# Shaping a nanobody against a DUF2249 protein

The target is a DUF2249 domain-containing protein from Mesorhizobium, possibly just one domain of it. Its site is a helical surface where a hydrophobic patch lies beside a cluster of arginines.

Target sequence: MEDSMGGKARTNLQGRMAEPYDVRRLHPAKKQSAVMSMFDSLEPGHAISVVLDFDPARLKRRFEAFFADDFTWICLELGPREWLVEIGRRKPAR

Starting nanobody sequence: QVQLVESGGGSVQAGGSLRLSCAASGKTSDIDIMGWFRQAPGKEREGVAALDPDIGWKYYADSVKGRFTVSLDNAKNTVYLQMNSLKPEDTALYYCAAFLPDSSTSLGSNVWSYWGQGTQVTVSA

Predicted structure:
């Protein structure tokens, strides 16, 4: 899995690469659970960006159920063919 | 509408096991997620375990991982919580809850909409 922008990323990105996780490469049955698991593994205060090939409304509702007030959700690109969503994990209220 | 009926609570010595059951009835095809919460005296209610059968994803609180297992019998619309290696800290009133899918006009779309009456679990040292 070679990043086609590898040389450019090292030169033009003064820090870490911010490539979204692309669920289109996953089996349909695993897409939503993969996003849920990646979020559950995030450190508080961190975020992931994901590319989805399905309407994310049901996925967001799952986040509301499991993670309630512990996540943020920003839809950066609105379909209808693909969505780019940033999902952040809030720090504990302390 | 959905009704949830818990059973299986009781008293047990530390190290013991209990299995809680929660039977769902009514419009159960509308349920997306089922889960277990608990509330100990003087503490806030906390999530314990939950299951989304559509995507095969299960949640467990850190305090119960490896000891508790949530499962669902679709034919009976019943969710179970198998509790092993019980500790006095697990003493609480345990609630079954259901999260319904898209209710764009309902407050339930952002919260767990249906709750059982609760079943007491008491673990003695």
């Amino acid at each position: 899995m070679e990043d086609s922008m590898g040389g450019k990323a090292r030169t033009n990105l003064q820090g870490r690469m911010a490539e979204p996780y692309d669920v289109r490469r996953l089996h349909p049955a695993k897409k939503q659970s993969a996003v849920m698991s990646m979020f559950d593994s995030l450190e508080p205060g961190h975020a992931i960006s994901v590319v989805l090939d399905f309407d994310p409304a049901r996925l967001k509702r799952r986040f509301e159920a499991f993670f309630a007030d512990d996540f943020t959700w920003i839809c950066l690109e609105l379909g209808p063919r693909e969505w780019l969503v940033e999902i952040g994990r809030r720090k504990p209220a302390r | 509408q959905v009704q949830l009926v818990e059973s299986g609570g009781g008293s047990v010595q530390a190290g013991g096991s209990l299995r809680l059951s929660c039977a769902a009835s009514g419009k159960t095809s509308d349920i997306d997620i089922m889960g277990w919460f608990r509330q100990a005296p003087g503490k806030e209610r906390e999530g314990v375990a939950a299951l989304d059968p559509d995507i095969g994803w299960k949640y467990y609180a850190d305090s119960v991982k490896g000891r508790f297992t949530v499962s669902l019998d679709n034919a009976k619309n019943t969710v179970y919580l198998q509790m092993n290696s019980l500790k006095p800290e697990d003493t609480a009133l345990y609630y079954c809850a259901a999260f319904l899918p898209d209710s764009s006009t309902s407050l339930g779309s952002n919260v767990w909409s249906y709750w059982g009456q609760g079943t007491q679990v008491t673990v003695s040292a």

Numbering runs sequentially along each chain and follows no antibody scheme. All structures and binding effects here are computed rather than measured.

At the start, the binder's CDR2 covers target Met36, Phe66 and Phe67. Aspartates in CDR1 and CDR2 pair with target Arg58 and Arg62, while CDR3 meets target Arg61 and Ala65. Each round mutates the running best, initially this design.

## Round 1

Problem: Does mutating binder Ala50 to Pro and Pro101 to Glu gain or lose affinity?

Solution: It loses predicted affinity, and both mutations are dropped. Ala50 rests on target Phe66 and Pro101 on target Arg61, but the variant has no reliable pose. Proline may distort the strand at position 50, or glutamate may pack poorly despite its complementary charge.

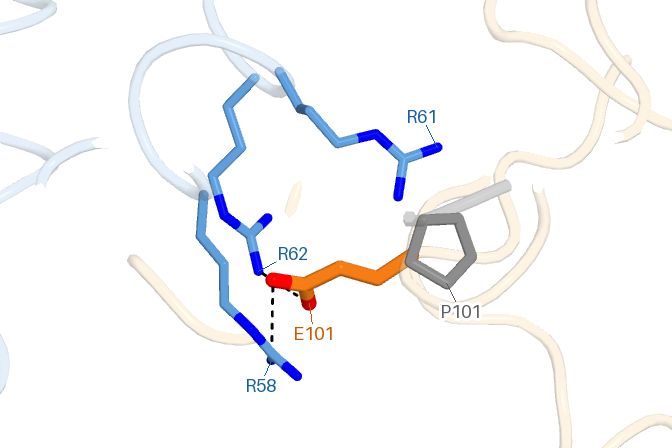
Binder Pro101 to Glu near target Arg58, Arg61 and Arg62, with the old side chain gray, the new one orange and target residues blue. Dashes in these pictures mark polar contacts in a single prediction; some don't hold up in repeat predictions, and the text doesn't count them.

## Round 2

Problem: Is binding increased, decreased or unchanged by binder Ile55 to Thr and Ser109 to Thr?

Solution: Predicted binding is decreased, so the running best stays. Ile55 in CDR2 lies against target Gln32 and Arg62, whereas Ser109 in CDR3 only grazes target Glu64. Threonine may supply less of isoleucine's packing, though the new contacts are uncertain.

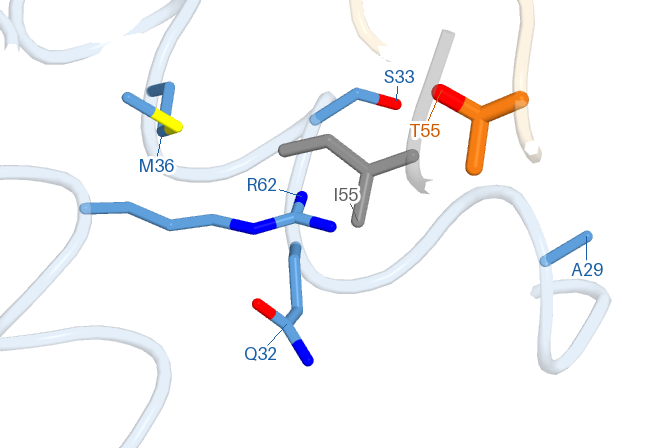
Binder Ile55 to Thr near target Gln32, Ser33 and Arg62.

## Round 3

Problem: How would binder Asp52 to Tyr, Pro101 to Glu and Asp102 to Ala change the interaction?

Solution: They are predicted to weaken it greatly and are discarded. Asp52 in CDR2 forms a salt bridge with target Arg62 and touches target Phe66, while the other two sit by target Arg61. No dependable pose emerges, but a bulky, neutral tyrosine cannot keep that charge pair.

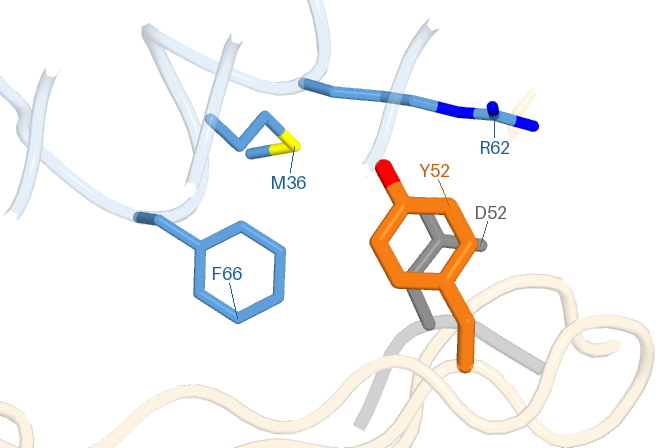
Binder Asp52 to Tyr near target Met36, Arg62 and Phe66.

## Round 4

Problem: True or false: binder Asp32 to Trp and Ile55 to Asn would boost affinity.

Solution: False; predicted affinity stays about level, and neither is kept. In CDR1, Trp32 trades a salt bridge with target Arg58 for packing against Arg58 and Arg62. Asn55 meets target Ser33 instead of Gln32 and Arg62. The new contacts may roughly repay the lost ones.

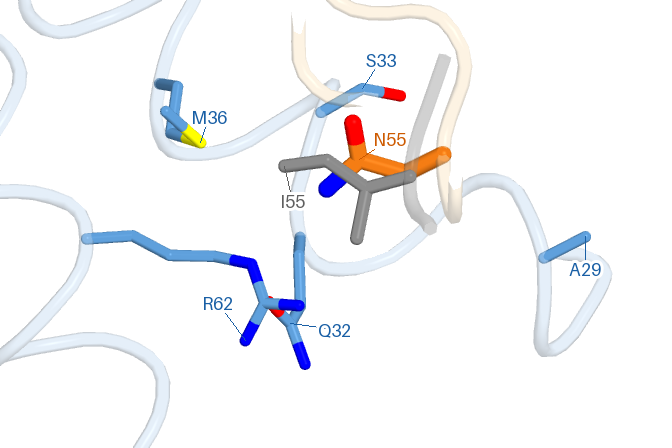
Binder Ile55 to Asn near target Gln32, Ser33 and Arg62.

## Round 5

Problem: Does the binder gain or lose affinity with Ile55 to Glu and Leu100 to Phe?

Solution: It loses affinity in the model, so the running best stands. Charge replaces the hydrocarbon against target Gln32 and Arg62, and a ring replaces a CDR3 leucine that skims target Arg61. Without a trustworthy pose, either could be responsible.

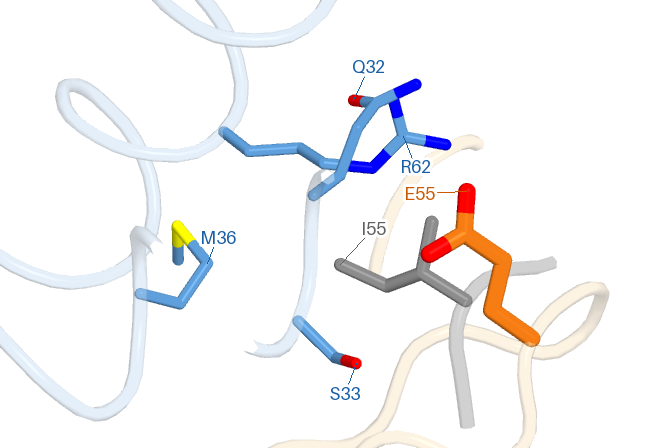
Binder Ile55 to Glu, laid onto the earlier design's pose, near target Gln32 and Arg62.

## Round 6

Problem: Do binder Asp52 to Ile and Ile55 to His leave binding increased, decreased or unchanged?

Solution: Computed binding is decreased, and the pair is set aside. Both original residues contact target Arg62, and their replacements cannot be placed reliably. Isoleucine is much smaller than the tyrosine tried at 52, hinting that lost charge matters beyond bulk.

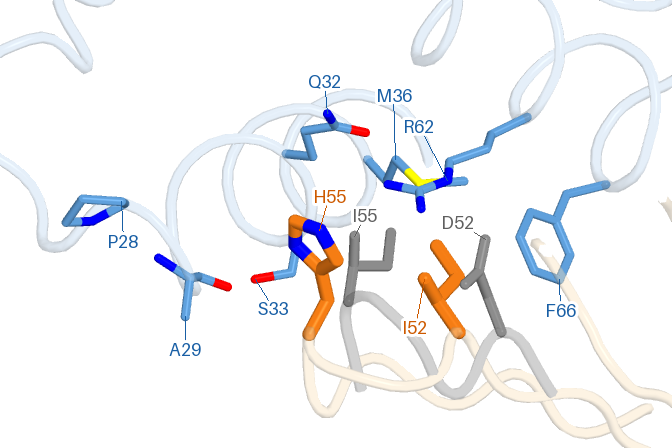
Binder Ile55 to His and Asp52 to Ile near target Gln32, Arg62 and Phe66.

## Round 7

Problem: What would binder Ile33 to Val and Asp54 to Leu do to the interaction?

Solution: They would weaken it, by prediction, and are not kept. Ile33 in CDR1 leans on target Arg62 and Phe66, and Asp54 in CDR2 pairs with target Arg58 and Arg62. The variant's pose is unclear, but shorter reach at 33 or a greasy residue beside the arginines could be costly.

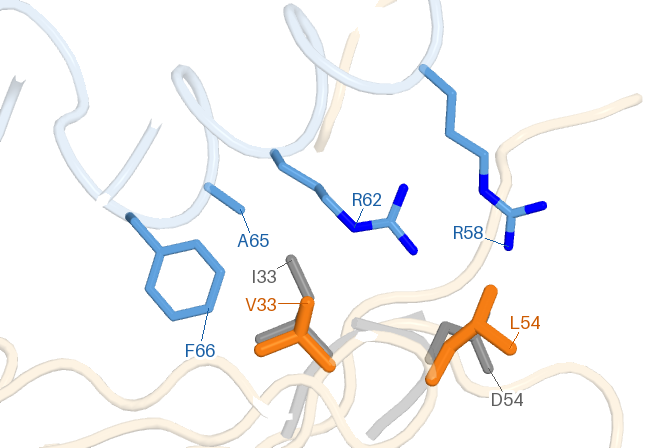
Binder Ile33 to Val and Asp54 to Leu near target Arg58, Arg62 and Phe66.

## Round 8

Problem: True or false: binder Ile33 to Leu, Trp57 to Gly and Pro101 to Lys would raise affinity.

Solution: False; predicted affinity falls sharply, and all are dropped. Trp57 in CDR2 covers target Ser33, Met36, Asp40, Phe66 and Phe67 and hydrogen-bonds to Ser37. No convincing pose remains. Glycine presumably leaves that patch bare, while Lys101 may repel target Arg61.

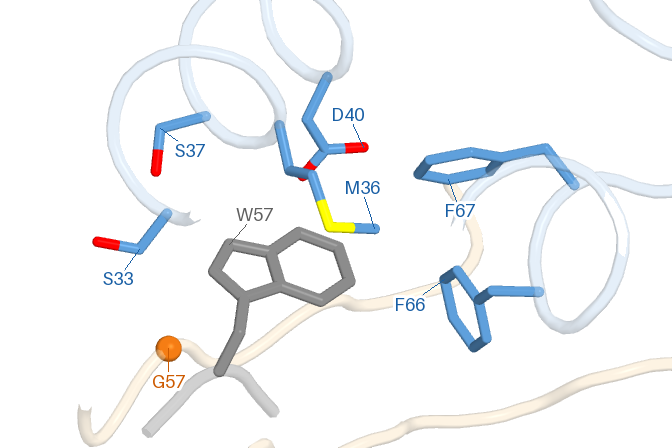
Binder Trp57 to Gly near target Met36, Ser37, Phe66 and Phe67.

## Round 9

Problem: Is affinity gained or lost with binder Asp32 to Gln and Asp102 to Trp?

Solution: A loss is predicted, leaving the running best in place. Asp32 pairs with target Arg58, and Asp102 brushes target Arg61. Round 4 gives up the same salt bridge without net harm, so with the new pose uncertain, the contacts do not explain this result.

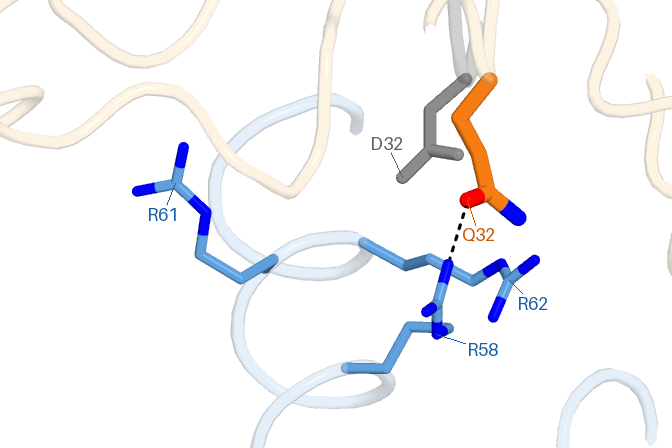
Binder Asp32 to Gln near target Arg58, Arg61 and Arg62.

## Round 10

Problem: Is binding increased, decreased or unchanged after binder Asp32 to Glu and Ile55 to Thr?

Solution: Modelled binding is decreased, and neither is retained. Glutamate keeps the charge that pairs with target Arg58 but adds length. The pose is unresolved, though a second setback with Thr55 casts suspicion on poorer packing against target Gln32 and Arg62.

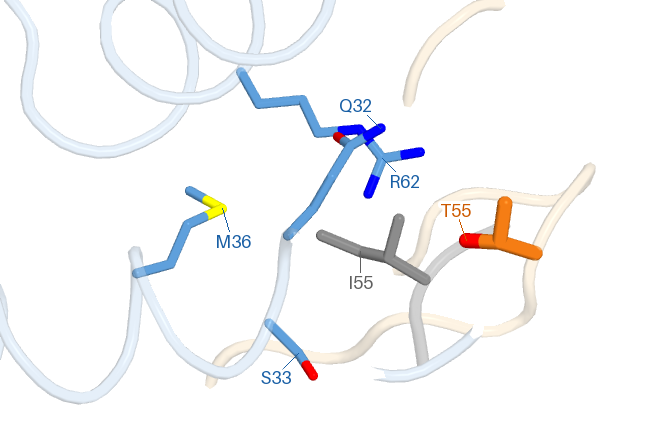
Binder Ile55 to Thr near target Gln32, Met36 and Arg62.

## Round 11

Problem: How would binder Asp52 to Tyr and Ser109 to Phe alter the interaction?

Solution: They are expected to weaken it greatly and are rejected. Tyrosine again removes the charge facing target Arg62, and again no reliable pose forms. Crowding near target Phe66 is plausible, although added bulk near target Glu64 from binder Phe109 may contribute.

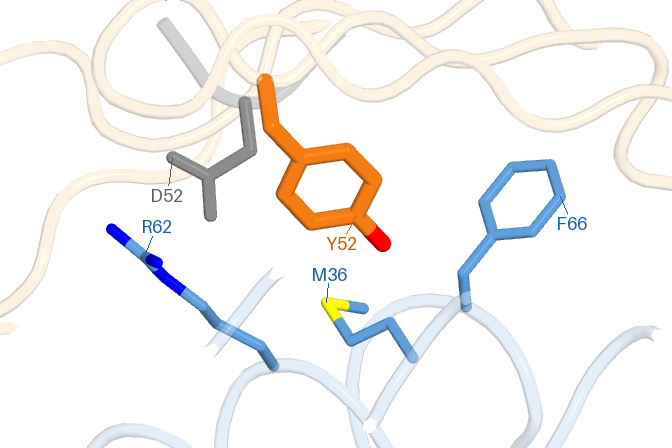
Binder Asp52 to Tyr beside target Met36, Arg62 and Phe66.

## Round 12

Problem: True or false: binder Asp54 to Tyr, Leu100 to Val and Asp102 to Glu would improve affinity.

Solution: False; computed affinity is about the same, so none is adopted. Tyr54 gives up salt bridges to target Arg58 and Arg62 and merely grazes the latter. Binder positions 100 and 102 still skim target Arg61. The charge at 54 therefore looks dispensable.

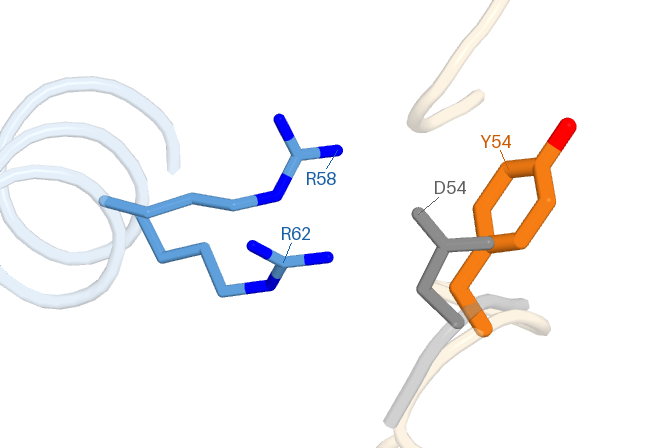
Binder Asp54 to Tyr near target Arg58 and Arg62.

## Round 13

Problem: Does the binder lose or gain affinity with Trp57 to Phe and Trp112 to Tyr?

Solution: Neither is predicted, and the running best stays. Phe57 still covers target Met36, Phe66 and Phe67, but loses Ser33, Asp40 and the hydrogen bond to Ser37. In CDR3, Tyr112 preserves the packing and backbone hydrogen bond with target Ala65. Binder Asp54 loses its bridge to target Arg62. Smaller aromatics appear sufficient at both positions.

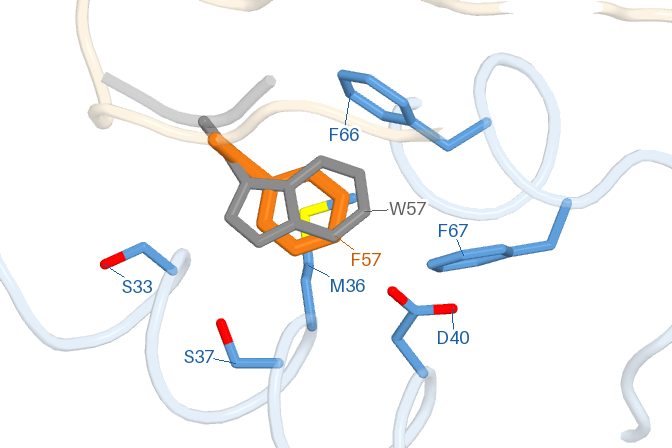
Binder Trp57 to Phe near target Met36, Ser37, Phe66 and Phe67.

## Round 14

Problem: Do binder Ala50 to Leu and Ser109 to Asp increase binding, decrease it or leave it unchanged?

Solution: They decrease predicted binding and are dropped. Leucine may overfill the space where alanine meets target Phe66, and aspartate may repel target Glu64. The pose is too uncertain to separate these ideas.

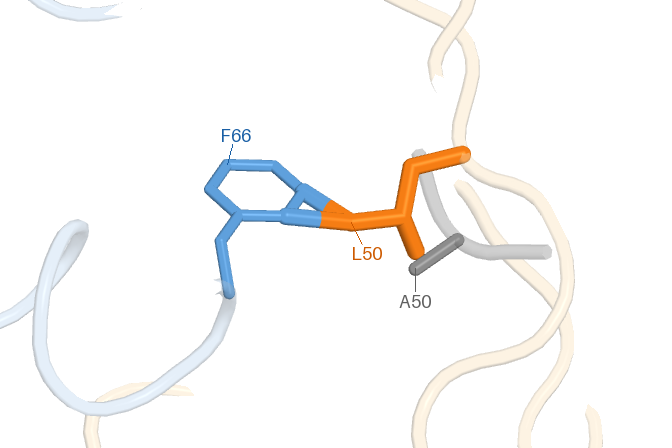
Binder Ala50 to Leu near target Phe66.

## Round 15

Problem: How would binder Asp102 to Glu and Trp112 to Tyr affect the interaction?

Solution: They likely wouldn't change it, according to the model, and are not carried forward. Glu102 loses a faint contact with target Arg61, while Tyr112 holds target Ala65 as tryptophan does. Binder Asp54 again loses its bridge to target Arg62 at no evident cost.

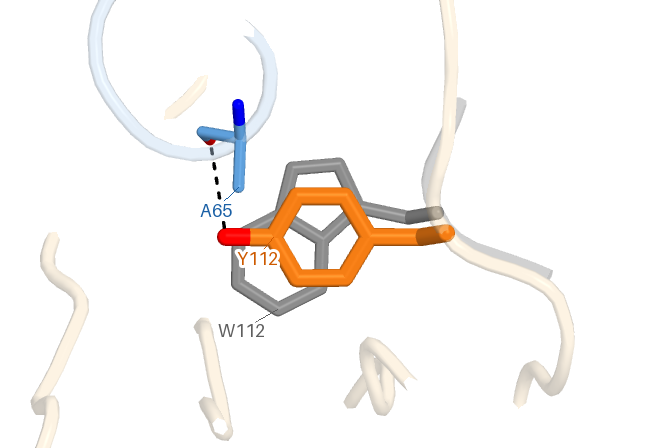
Binder Trp112 to Tyr near target Ala65.

## Round 16

Problem: True or false: binder Leu51 to Gln, Asp52 to Asn and Phe99 to Leu would boost affinity.

Solution: False; predicted affinity drops steeply, and none is kept. Asparagine has aspartate's shape without its charge, again suggesting that pairing with target Arg62 matters. However, the pose is unreliable, and changing Phe99, which rests on target Ala65, or Leu51, which grazes target Phe66, may also hurt.

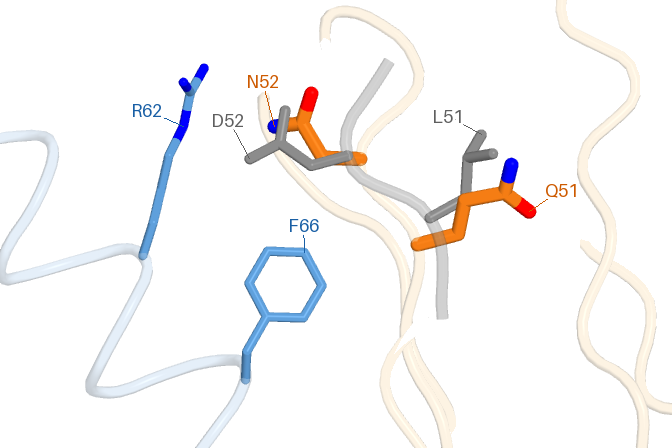
Binder Asp52 to Asn and Leu51 to Gln near target Arg62 and Phe66.

## Round 17

Problem: Is affinity lost or gained with binder Gly56 to Pro, Pro101 to Ile and Thr105 to Pro?

Solution: A large gain is predicted, and this variant becomes the running best. Where Pro101 meets only target Arg61, Ile101 lies against Arg58, Arg61 and Arg62, and its backbone hydrogen-bonds to Arg61. Binder Pro56 adds contact with target Ser33, while position 105 still makes no lasting contact.

Nearby, binder Leu100 gains a backbone hydrogen bond to target Arg61, and binder Asp102 a salt bridge to target Arg58. Binder Asp52 loses its packing against target Arg62 and Phe66, and binder Asp54 its bridge to Arg62. Isoleucine may suit the arginines' hydrocarbon stems, and the new prolines may stiffen the loops, but no mutation can be credited alone.

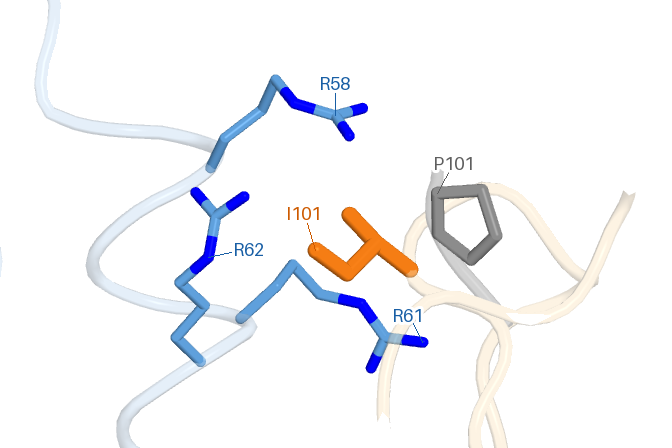
Binder Pro101 to Ile near target Arg58, Arg61 and Arg62.

## Round 18

Problem: Is binding increased, decreased or unchanged by binder Trp57 to Phe and Ser103 to Ala?

Solution: Predicted binding is increased, and both join the running best. Phe57 keeps tryptophan's contacts except target Ser33, and Ala103, like serine, only brushes target Arg61. Binder Ile55 gains a backbone hydrogen bond to Ser33 as binder Pro56 leaves it. Binder Asp52 regains target Phe66, and binder Asp32 loses its bridge to target Arg58.

The smaller ring may let CDR2 settle. Since round 13 includes it without benefit, the gain may depend on the reshaped loops or on Ala103.

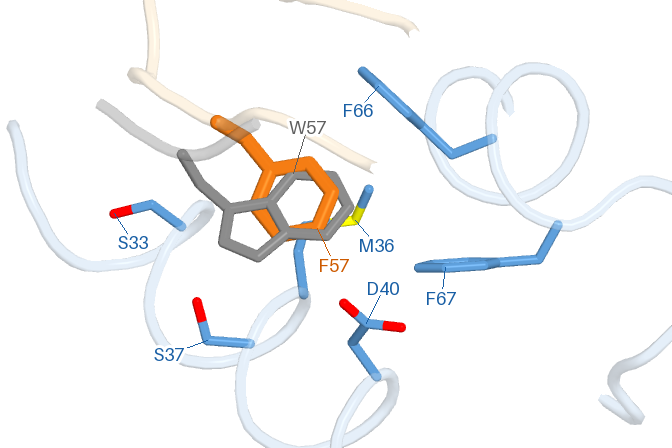
Binder Trp57 to Phe near target Ser33, Met36, Phe66 and Phe67.

## Round 19

Problem: True or false: binder Asp54 to Asn, Asp102 to Ser and Val111 to Pro would raise affinity.

Solution: False; modelled affinity stays about level, and the running best is unchanged. Ser102 replaces the salt bridge to target Arg58 with a hydrogen bond, which may suffice. Asn54 loses a marginal contact with target Arg62, and position 111 has no steady partner either way.

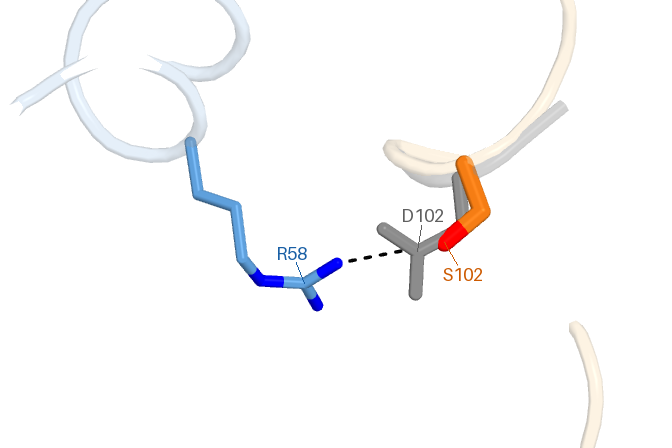
Binder Asp102 to Ser near target Arg58.

## What does this target want from a binder?

The overall best comes from round 18 and carries Gly56 to Pro, Trp57 to Phe, Pro101 to Ile, Ser103 to Ala and Thr105 to Pro. Its predicted binding is far better than the starting design's, with moderate confidence in the modelled interface.

Final sequence: QVQLVESGGGSVQAGGSLRLSCAASGKTSDIDIMGWFRQAPGKEREGVAALDPDIPFKYYADSVKGRFTVSLDNAKNTVYLQMNSLKPEDTALYYCAAFLIDASPSLGSNVWSYWGQGTQVTVSA

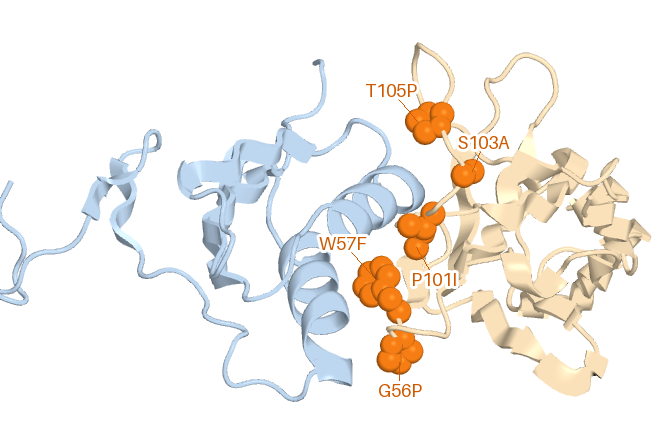
The final complex, with the target pale blue, the binder pale orange and side chains that differ from the start as orange spheres.

On the hydrophobic side, the predictions favor an aromatic at binder position 57 over target Met36, Phe66 and Phe67. Binder Ile33, a small Ala50 and Tyr59 also surround target Phe66, and binder Ile55 packs against target Gln32 and Ser33. Aromatics at binder 99 and 112 cover target Ala65.

At the arginines, they favor binder Asp52 paired with target Arg62, a hydrophobic Ile101 across the cluster, and CDR3 backbone hydrogen bonds to target Arg61. The acids at binder 32, 54 and 102 appear more replaceable.

Because the mutations come in groups, individual blame is tentative. Still, the predictions argue against removing the binder's charge at 52 or ring at 57, putting proline or leucine at 50, using threonine, glutamate or histidine at 55, or placing either charge at 101.